The starting design is a 67-residue minibinder with three helices, modelled against a DUF4440 domain-containing protein. Structures and outcomes here are all computed, so read every effect on binding as a prediction rather than a measurement.

Target: MNNDSTVIKELEAQRYLAMRQGDLPAFERLSHPQLTYVHSNGVQDSLSSYLSKCRDGLYVYHRIDHLIHQVRCSGDTALVFGEMSADITSHGVAKTIHNRTLTVWVKAGLQWQFFAYHPTPMAKPSAL

Starting design: PPPPRTDEEMIRPLMDFYRRRERRRKAAGSSSLSPDEQRIIALLRRAERGDRSPELVAELKFLISPV

Predicted structure:
Amino acid sequence: MNNDSTVIKELEAQRYLAMRQGDLPAFERLSHPQLTYVHSNGVQDSLSSYLSKCRDGLYVYHRIDHLIHQVRCSGDTALVFGEMSADITSHGVAKTIHNRTLTVWVKAGLQWQFFAYHPTPMAKPSAL
Amino acid sequence: PPPPRTDEEMIRPLMDFYRRRERRRKAAGSSSLSPDEQRIIALLRRAERGDRSPELVAELKFLISPV
């Protein structure tokens, strides 16, 4: 049995943990060099610009909760459909966010890499 | 800290953040500012002079919005 879904769920959790801890080396090790990170207002970061903004204190995550609804694996691509809720400081201003999420992981050799992130803000709180 | 409840509770920490950021950039030999950061700074200069127009506040909220 191929247990890619279990591996992907663990990697997704590791990514959110790295974000909450501010562990930028861990986040970078999980990520594809050509990562596309979309924010819910449509602003897009690359891996390097996202990391730079985190180093500068523009994005700080104080709490992250997430829920995985579904993992769809097809060949070397995995789609994670989920939700996240977080308390953050963005540009020095405190916010609480709730998003429906799509995360894309791609496999290169034996390693799955975080390739794309695309959230949609939720009007109603999730179960989180 | 809890999210701001008023425009002033948002603007004050935002001004403080960008003042500290400018000091750090001077000390470190500055990096370039993104277009969004340049726009935020321009809006904050207007806010420093007392501008609280709804359009200014809405644009600031958008630019610092999701992560």
């Amino acid at each position: 049995m191929n247990n890619d879904s279990t591996v992907i769920k663990e990697l997704e959790a590791q990514r959110y943990l790295a974000m909450r801890q501010g562990d930028l080396p861990a986040f970078e090790r999980l990520s594809h060099p050509q990562l596309t990170y979309v924010h819910s207002n449509g602003v897009q970061d690359s891996l390097s610009s996202y990391l730079s903004k985190c180093r500068d204190g523009l994005y700080v995550y104080h709490r992250i909760d997430h829920l995985i609804h579904q993992v769809r694996c097809s060949g070397d691509t995995a789609l994670v459909f989920g939700e996240m809720s977080a308390d953050i400081t963005s540009h020095g201003v405190a916010k609480t966010i709730h998003n429906r999420t799509l995360t894309v992981w791609v496999k290169a050799g034996l390693q799955w890499q975080f390739f794309a992130y695309h959230p949609t803000p939720m009007a109603k709180p999730s179960a989180l | 800290p809890p999210p701001p409840r008023t425009d002033e509770e948002m603007i004050r920490p935002l001004m403080d953040f960008y003042r500290r950021r400018e000091r750090r950039r001077k000390a470190a030999g500055s990096s370039s500012l993104s277009p969004d950061e340049q726009r935020i700074i321009a809006l904050l200069r207007r806010a420093e002079r007392g501008d609280r127009s709804p359009e200014l506040v809405a644009e600031l909220k958008f630019l610092i919005s999701p992560v």

Much of the binder gathers around the target's H91–G92 loop and the adjoining V93. From the binder's first helix, M10 and L14 lie against V93, Y18 hydrogen-bonds to H91, and F17 reaches from that loop across to the target's G57 and L58. Binder R21 forms a salt bridge with target D56.

At the other end of the binder, F62, I64 and S65 make backbone hydrogen bonds to the target's N41, S90 and K95, respectively. The I64 side chain rests on target H91 and V93, and the binder's last residue, V67, sits against target Y59, Y61 and I88. Each design below is compared with its parent, the best design up to that point.

The first design combines P4K and I40L, and is predicted to weaken binding greatly. In the parent, binder P4 lies in the N-terminal loop against target V93, while I40, in the second helix, only grazes target H91. The variant cannot be placed reliably on the target, so there are no new contacts to read. Replacing a rigid, nonpolar proline with a flexible, charged lysine may be costly beside a valine, but the leucine could also be responsible. Neither mutation is kept.

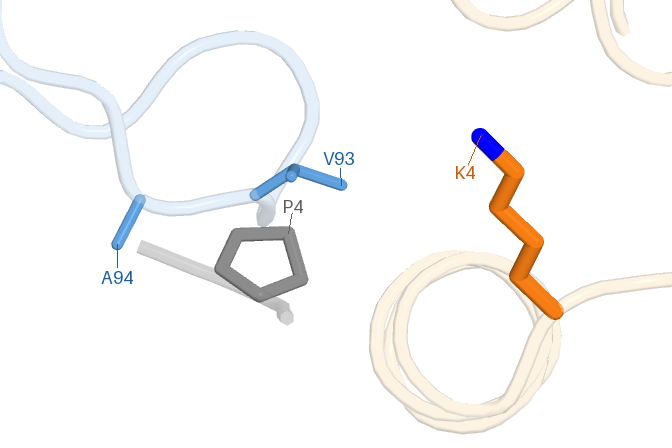
P4K near target V93 and A94, with the variant laid onto the parent's pose; the old side chain is gray, the new one orange and the target's residues blue. Throughout, dashed lines are the polar contacts of just the one model drawn; the text counts only contacts that most of the models share.

Y18D, in the first helix, is predicted to be harmful. The tyrosine hydrogen-bonds to target H91, whereas the aspartate makes no lasting contact and is probably too short to reach. Salt bridges do appear elsewhere, from binder R24 to target D56 and from binder D36 to target K53, but they do not rescue the design. Y18 stays.

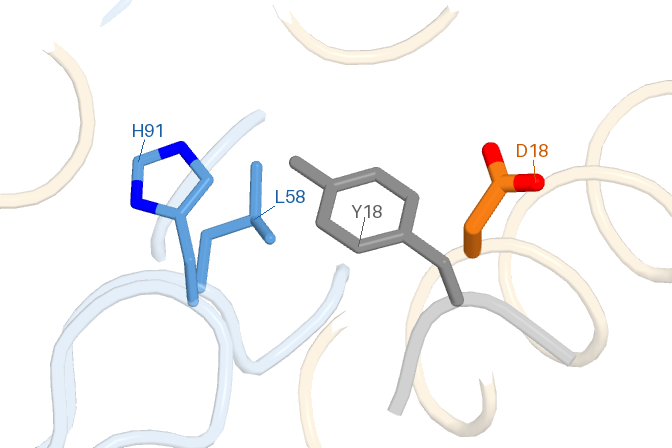
Y18D with target L58 and H91.

Together, D36E and V67P are predicted to strengthen binding. Binder D36, in the second helix, only brushes target V43, and the glutamate finds no regular partner in this model. At the C-terminus, proline keeps the valine's contacts with target Y59 and Y61 and exchanges I88 for H39. Its neighbour P66 moves from target N41 to I88 and K95, and S65 now touches N41.

Proline rings often sit well against aromatic side chains, which makes the tail a plausible source of the gain, although the two mutations are not tested separately. Both are carried forward in the new parent.

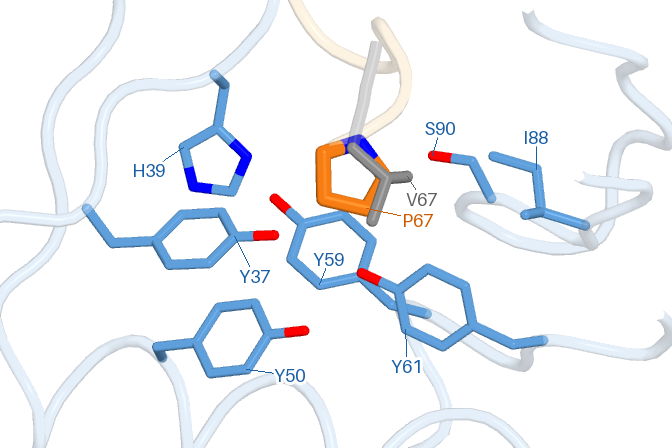
V67P with target Y37, H39, Y50, Y59, Y61, I88 and S90.

With S65T, binding is predicted to weaken. The serine in the binder's tail touches target N41, and the threonine touches both N41 and S40, so the contacts alone do not explain the loss. Threonine branches close to the backbone and may restrict the shape the tail can take. The parent keeps its serine.

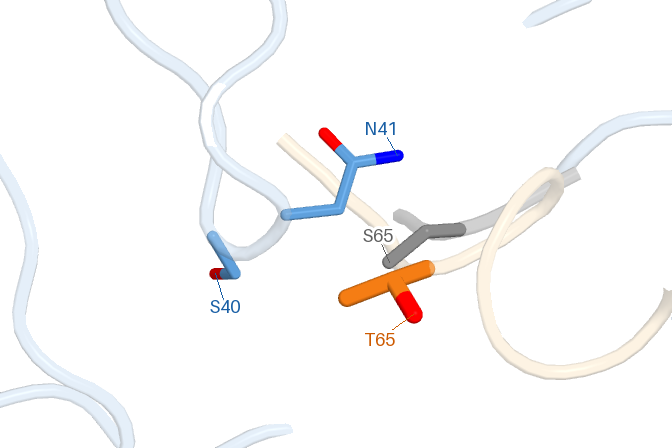
S65T with target S40 and N41.

The pairing of Y18F and P67K is predicted to be very harmful. In this parent, binder Y18 leans on target H91 and P67 nestles against target H39, Y59 and Y61. The variant has no dependable bound position. Phenylalanine keeps the ring at position 18 but removes its hydroxyl, while lysine puts a long, charged chain where a compact ring met an aromatic patch. Either could matter, and both are dropped.

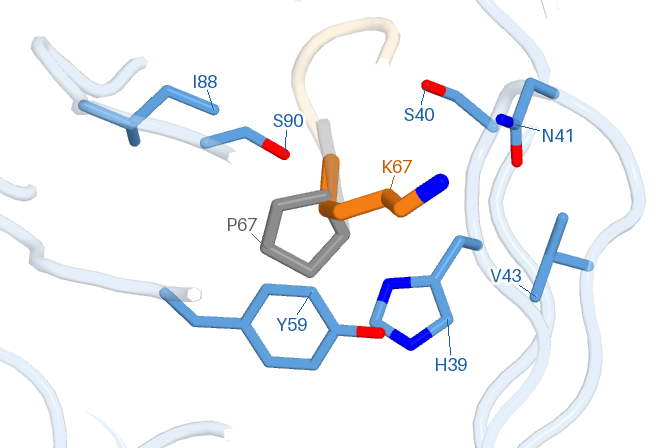
P67K with target H39, S40, N41, V43, Y59, I88 and S90.

F17V with I40T is predicted to weaken binding sharply. Binder F17 covers target H91 and G92 in the parent, but the valine touches only L58, and threonine at 40 loses the isoleucine's faint contact with H91. The whole binder shifts, taking L14 and I64 away from target V93, while Y18 picks up target L58 and R21 hydrogen-bonds to target S52. Both mutations remove nonpolar bulk near the H91 loop, which may unseat the binder, though their shares cannot be separated. The parent is unchanged.

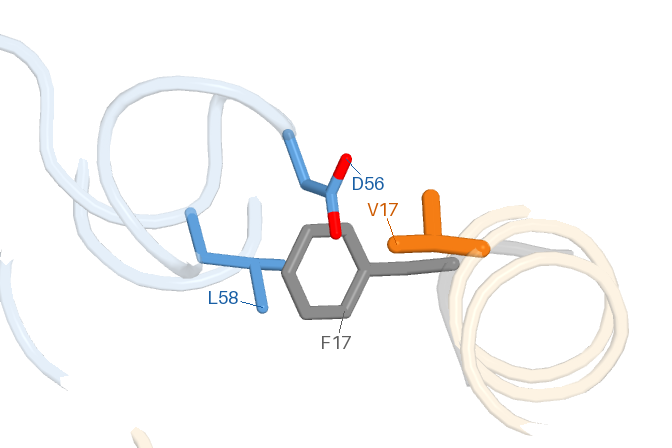
F17V with target D56 and L58, with the old binder laid onto the new pose.

F17H on its own is predicted to be harmful. Histidine touches target H91 and G92 just as phenylalanine does, and binder R21 even adds a contact with target L58. The difference may therefore lie in the ring itself. Glycine has no side chain and leaves a flat stretch of backbone, which a large nonpolar ring probably covers better than a smaller, polar one. F17 is retained.

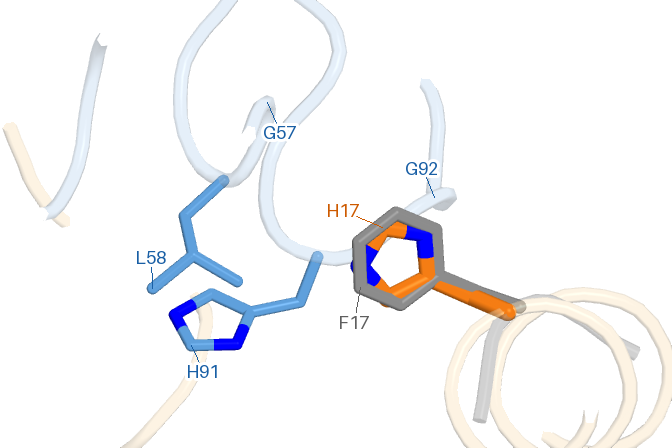
F17H with target G57, L58, H91 and G92.

For I64Q, the prediction is much weaker binding. Binder I64, in the third helix, makes a backbone hydrogen bond to target S90 and lays its side chain on H91 and V93. With glutamine there, the model no longer settles on a trustworthy complex. A polar amide is likely a poor substitute against the valine, and a badly seated side chain could disturb the backbone bond too. The isoleucine stays.

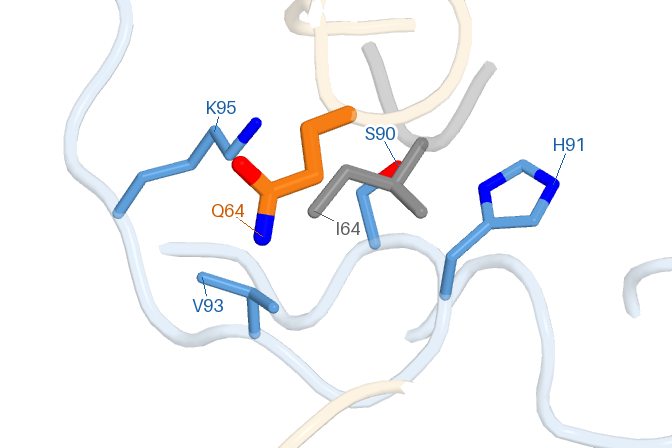
I64Q with target S90, H91, V93 and K95.

F62Y is predicted to be harmless, with no real gain either. Both residues at this third-helix position touch target N41 and hydrogen-bond to it through the backbone, although the tyrosine gives up a contact with target V43. The added hydroxyl seems to be accommodated without finding a useful partner. The parent remains as it is.

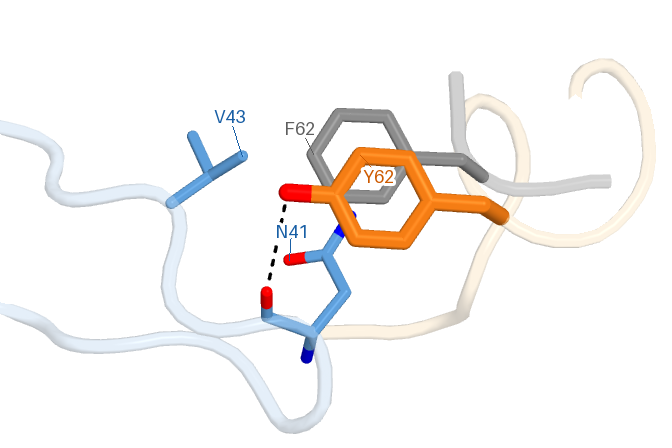
F62Y with target N41 and V43.

P13I is predicted to be helpful. The proline, in the binder's first helix, only skims target G92 and V93, whereas isoleucine makes proper contact with V93. Elsewhere, binder R21 gains target L58 and S65 hydrogen-bonds to target S40, while P3 loses target K95. The larger side chain probably extends the nonpolar cover that M10 and L14 give V93. Removing proline also restores a backbone NH, which may steady the helix. This design becomes the parent.

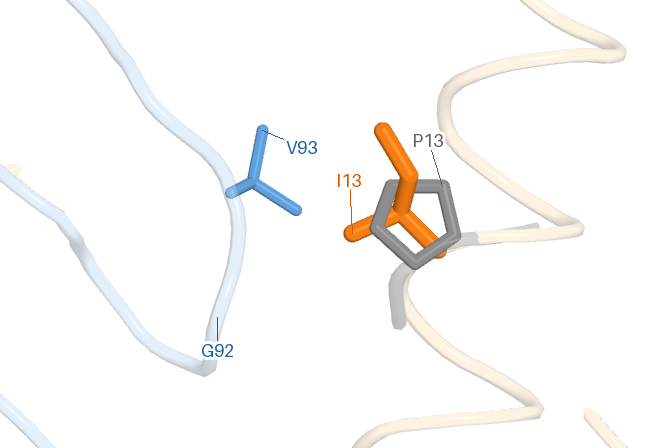
P13I with target G92 and V93.

Combining I64T and P66G is predicted to leave binding about the same. Threonine at 64 keeps target H91 and the backbone bond to S90, adds a backbone bond to K95, and loses V93. At 66, the proline touches target I88, K95 and I97 and makes a backbone bond to S40, while the glycine has only a backbone bond to S90. A level result from a pair can mean that neither mutation matters or that their effects cancel. The pair is not adopted.

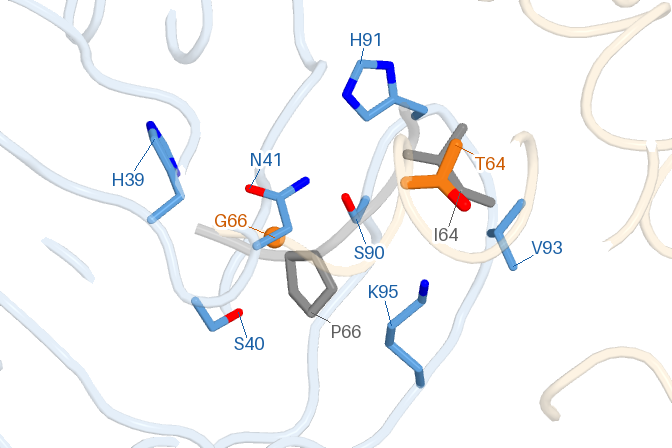
P66G and I64T with target H39, S40, N41, S90, H91, V93 and K95.

E36N with I64L is predicted to be harmless overall. By now binder E36 forms a salt bridge with target K53, and the neutral asparagine has no consistent contact. Leucine at 64 reproduces the isoleucine's contacts with target H91 and V93 and its backbone bond to S90, as one might expect from a nonpolar residue of the same size. The tail also adjusts, with S65 leaving target S40 and N41 for V43 and Y59. Either the salt bridge contributes little or other changes make up for it. Neither mutation goes forward.

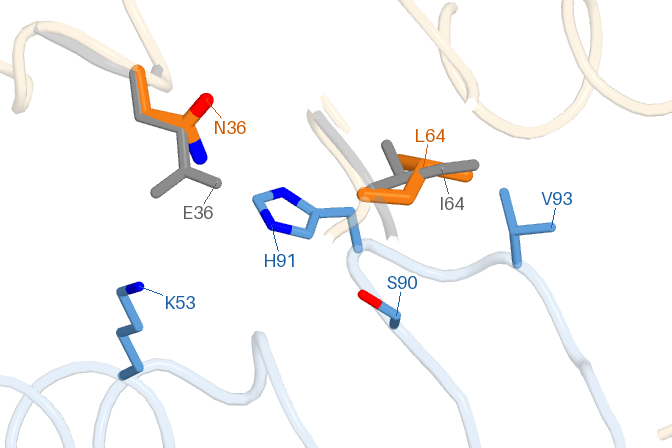
I64L and E36N with target K53, S90, H91 and V93.

R12Q is predicted to make little difference to binding. Although it belongs to the binder's first helix, position 12 has no sustained contact with the target as either arginine or glutamine. Both residues suit a helix, and the lost charge has no evident partner across the interface. R12 remains.

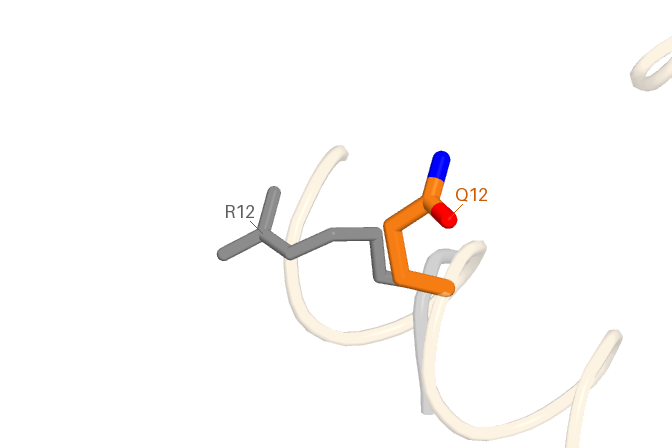
R12Q, with no target residue close enough to be drawn.

P66G alone is predicted to strengthen binding. As before, glycine gives up the proline's contacts with target I88, K95 and I97, and the backbone bond moves from target S40 to S90. Binder I13 gains target G92, P1 reaches target H62, and S65 loses contacts with target S40 and N41. Glycine has a backbone NH and can adopt angles closed to proline, so it may let the tail fit more comfortably against the strand bearing S90.

This design differs from the earlier I64T and P66G pair only at position 64. The threonine therefore appears to have cancelled the glycine's benefit, perhaps by losing target V93. P66G joins the parent.

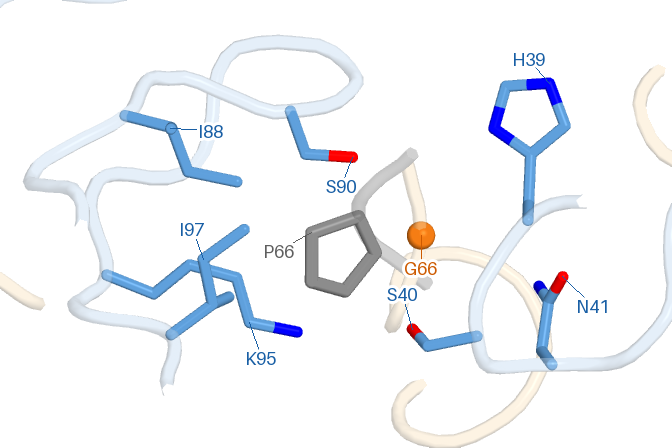
P66G with target H39, S40, N41, I88, S90, K95 and I97.

R21W and F62I together are predicted to be harmful. Binder R21 touches target D56 and L58 and forms a salt bridge with D56, but tryptophan keeps only L58. Isoleucine at 62 preserves the backbone bond to target N41 while losing the phenylalanine's additional contact with it. Losing the charge pair and losing the ring are both reasonable explanations, and this design cannot distinguish them. Both mutations are discarded.

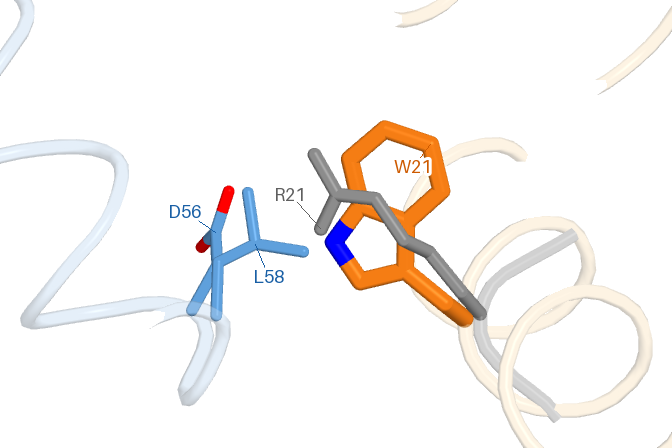
R21W with target D56 and L58.

Binding is predicted to weaken with E36M. The glutamate lies against target V43 and pairs with K53, whereas methionine makes only glancing contact with K53 and H91. Binder E37 also loses target L58, I40 loses target H91, and L63 loses its backbone bond to target N41. Asparagine gave up the same salt bridge at no net cost when paired with I64L, so charge may not be the whole explanation. Methionine may also disturb how the second helix sits. E36 is kept.

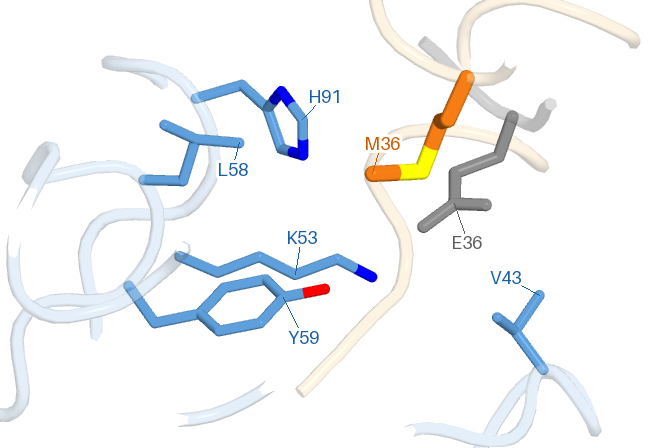
E36M with target V43, K53, L58, Y59 and H91.

P3W is predicted to be harmful. The proline in the binder's N-terminal loop just brushes target A94, while tryptophan lies against A94, K95 and T96. Added contact does not account for a worse result. Possibly the loop loses useful stiffness, or has to strain to accommodate the large ring. P3 stays.

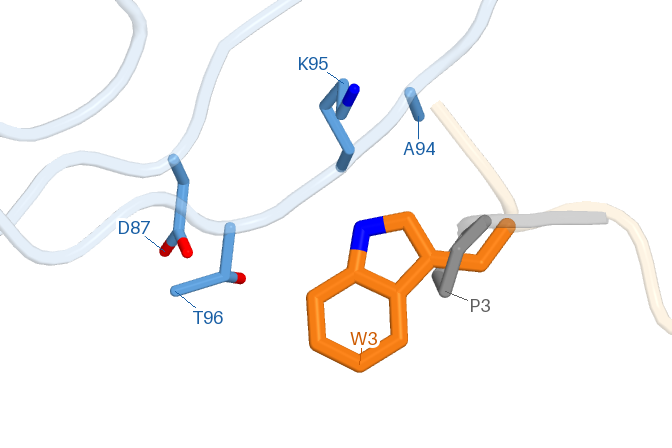
P3W with target D87, A94, K95 and T96.

The best design overall carries P13I, D36E, P66G and V67P. It is predicted to bind far more strongly than the starting design, and its interface is modelled with confidence.

Final design: PPPPRTDEEMIRILMDFYRRRERRRKAAGSSSLSPEEQRIIALLRRAERGDRSPELVAELKFLISGP

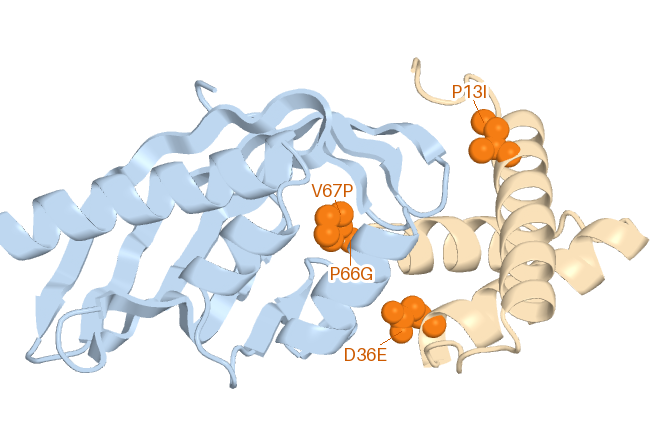
The whole final complex, with the target pale blue, the binder pale orange and the side chains that differ from the start as orange spheres.

The predictions favor a binder that surrounds the target's H91, G92 and V93 with mostly nonpolar side chains. That means phenylalanine at binder position 17, isoleucine at 13 beside M10 and L14, and isoleucine or perhaps leucine at 64, with a tyrosine at 18 to reach H91. Smaller or more polar residues at 17 and 18, and polar ones at 64, are best avoided. At the rim, the models support keeping R21 opposite target D56 and E36 opposite target K53, though the value of neither salt bridge is established on its own.

Along the target's S40, N41, S90 and K95, the predictions favor a binder backbone free to make hydrogen bonds. Phenylalanine or tyrosine serves at 62, followed in the tail by serine rather than threonine at 65, glycine at 66, and a compact proline at 67 against target Y59 and Y61. Lysine at 4 or 67 is suspect, though each is seen only alongside another mutation. Finally, added bulk at binder positions 3 and 65 touches more of the target yet is predicted to weaken binding, so extra contact alone is a poor reason to choose a residue.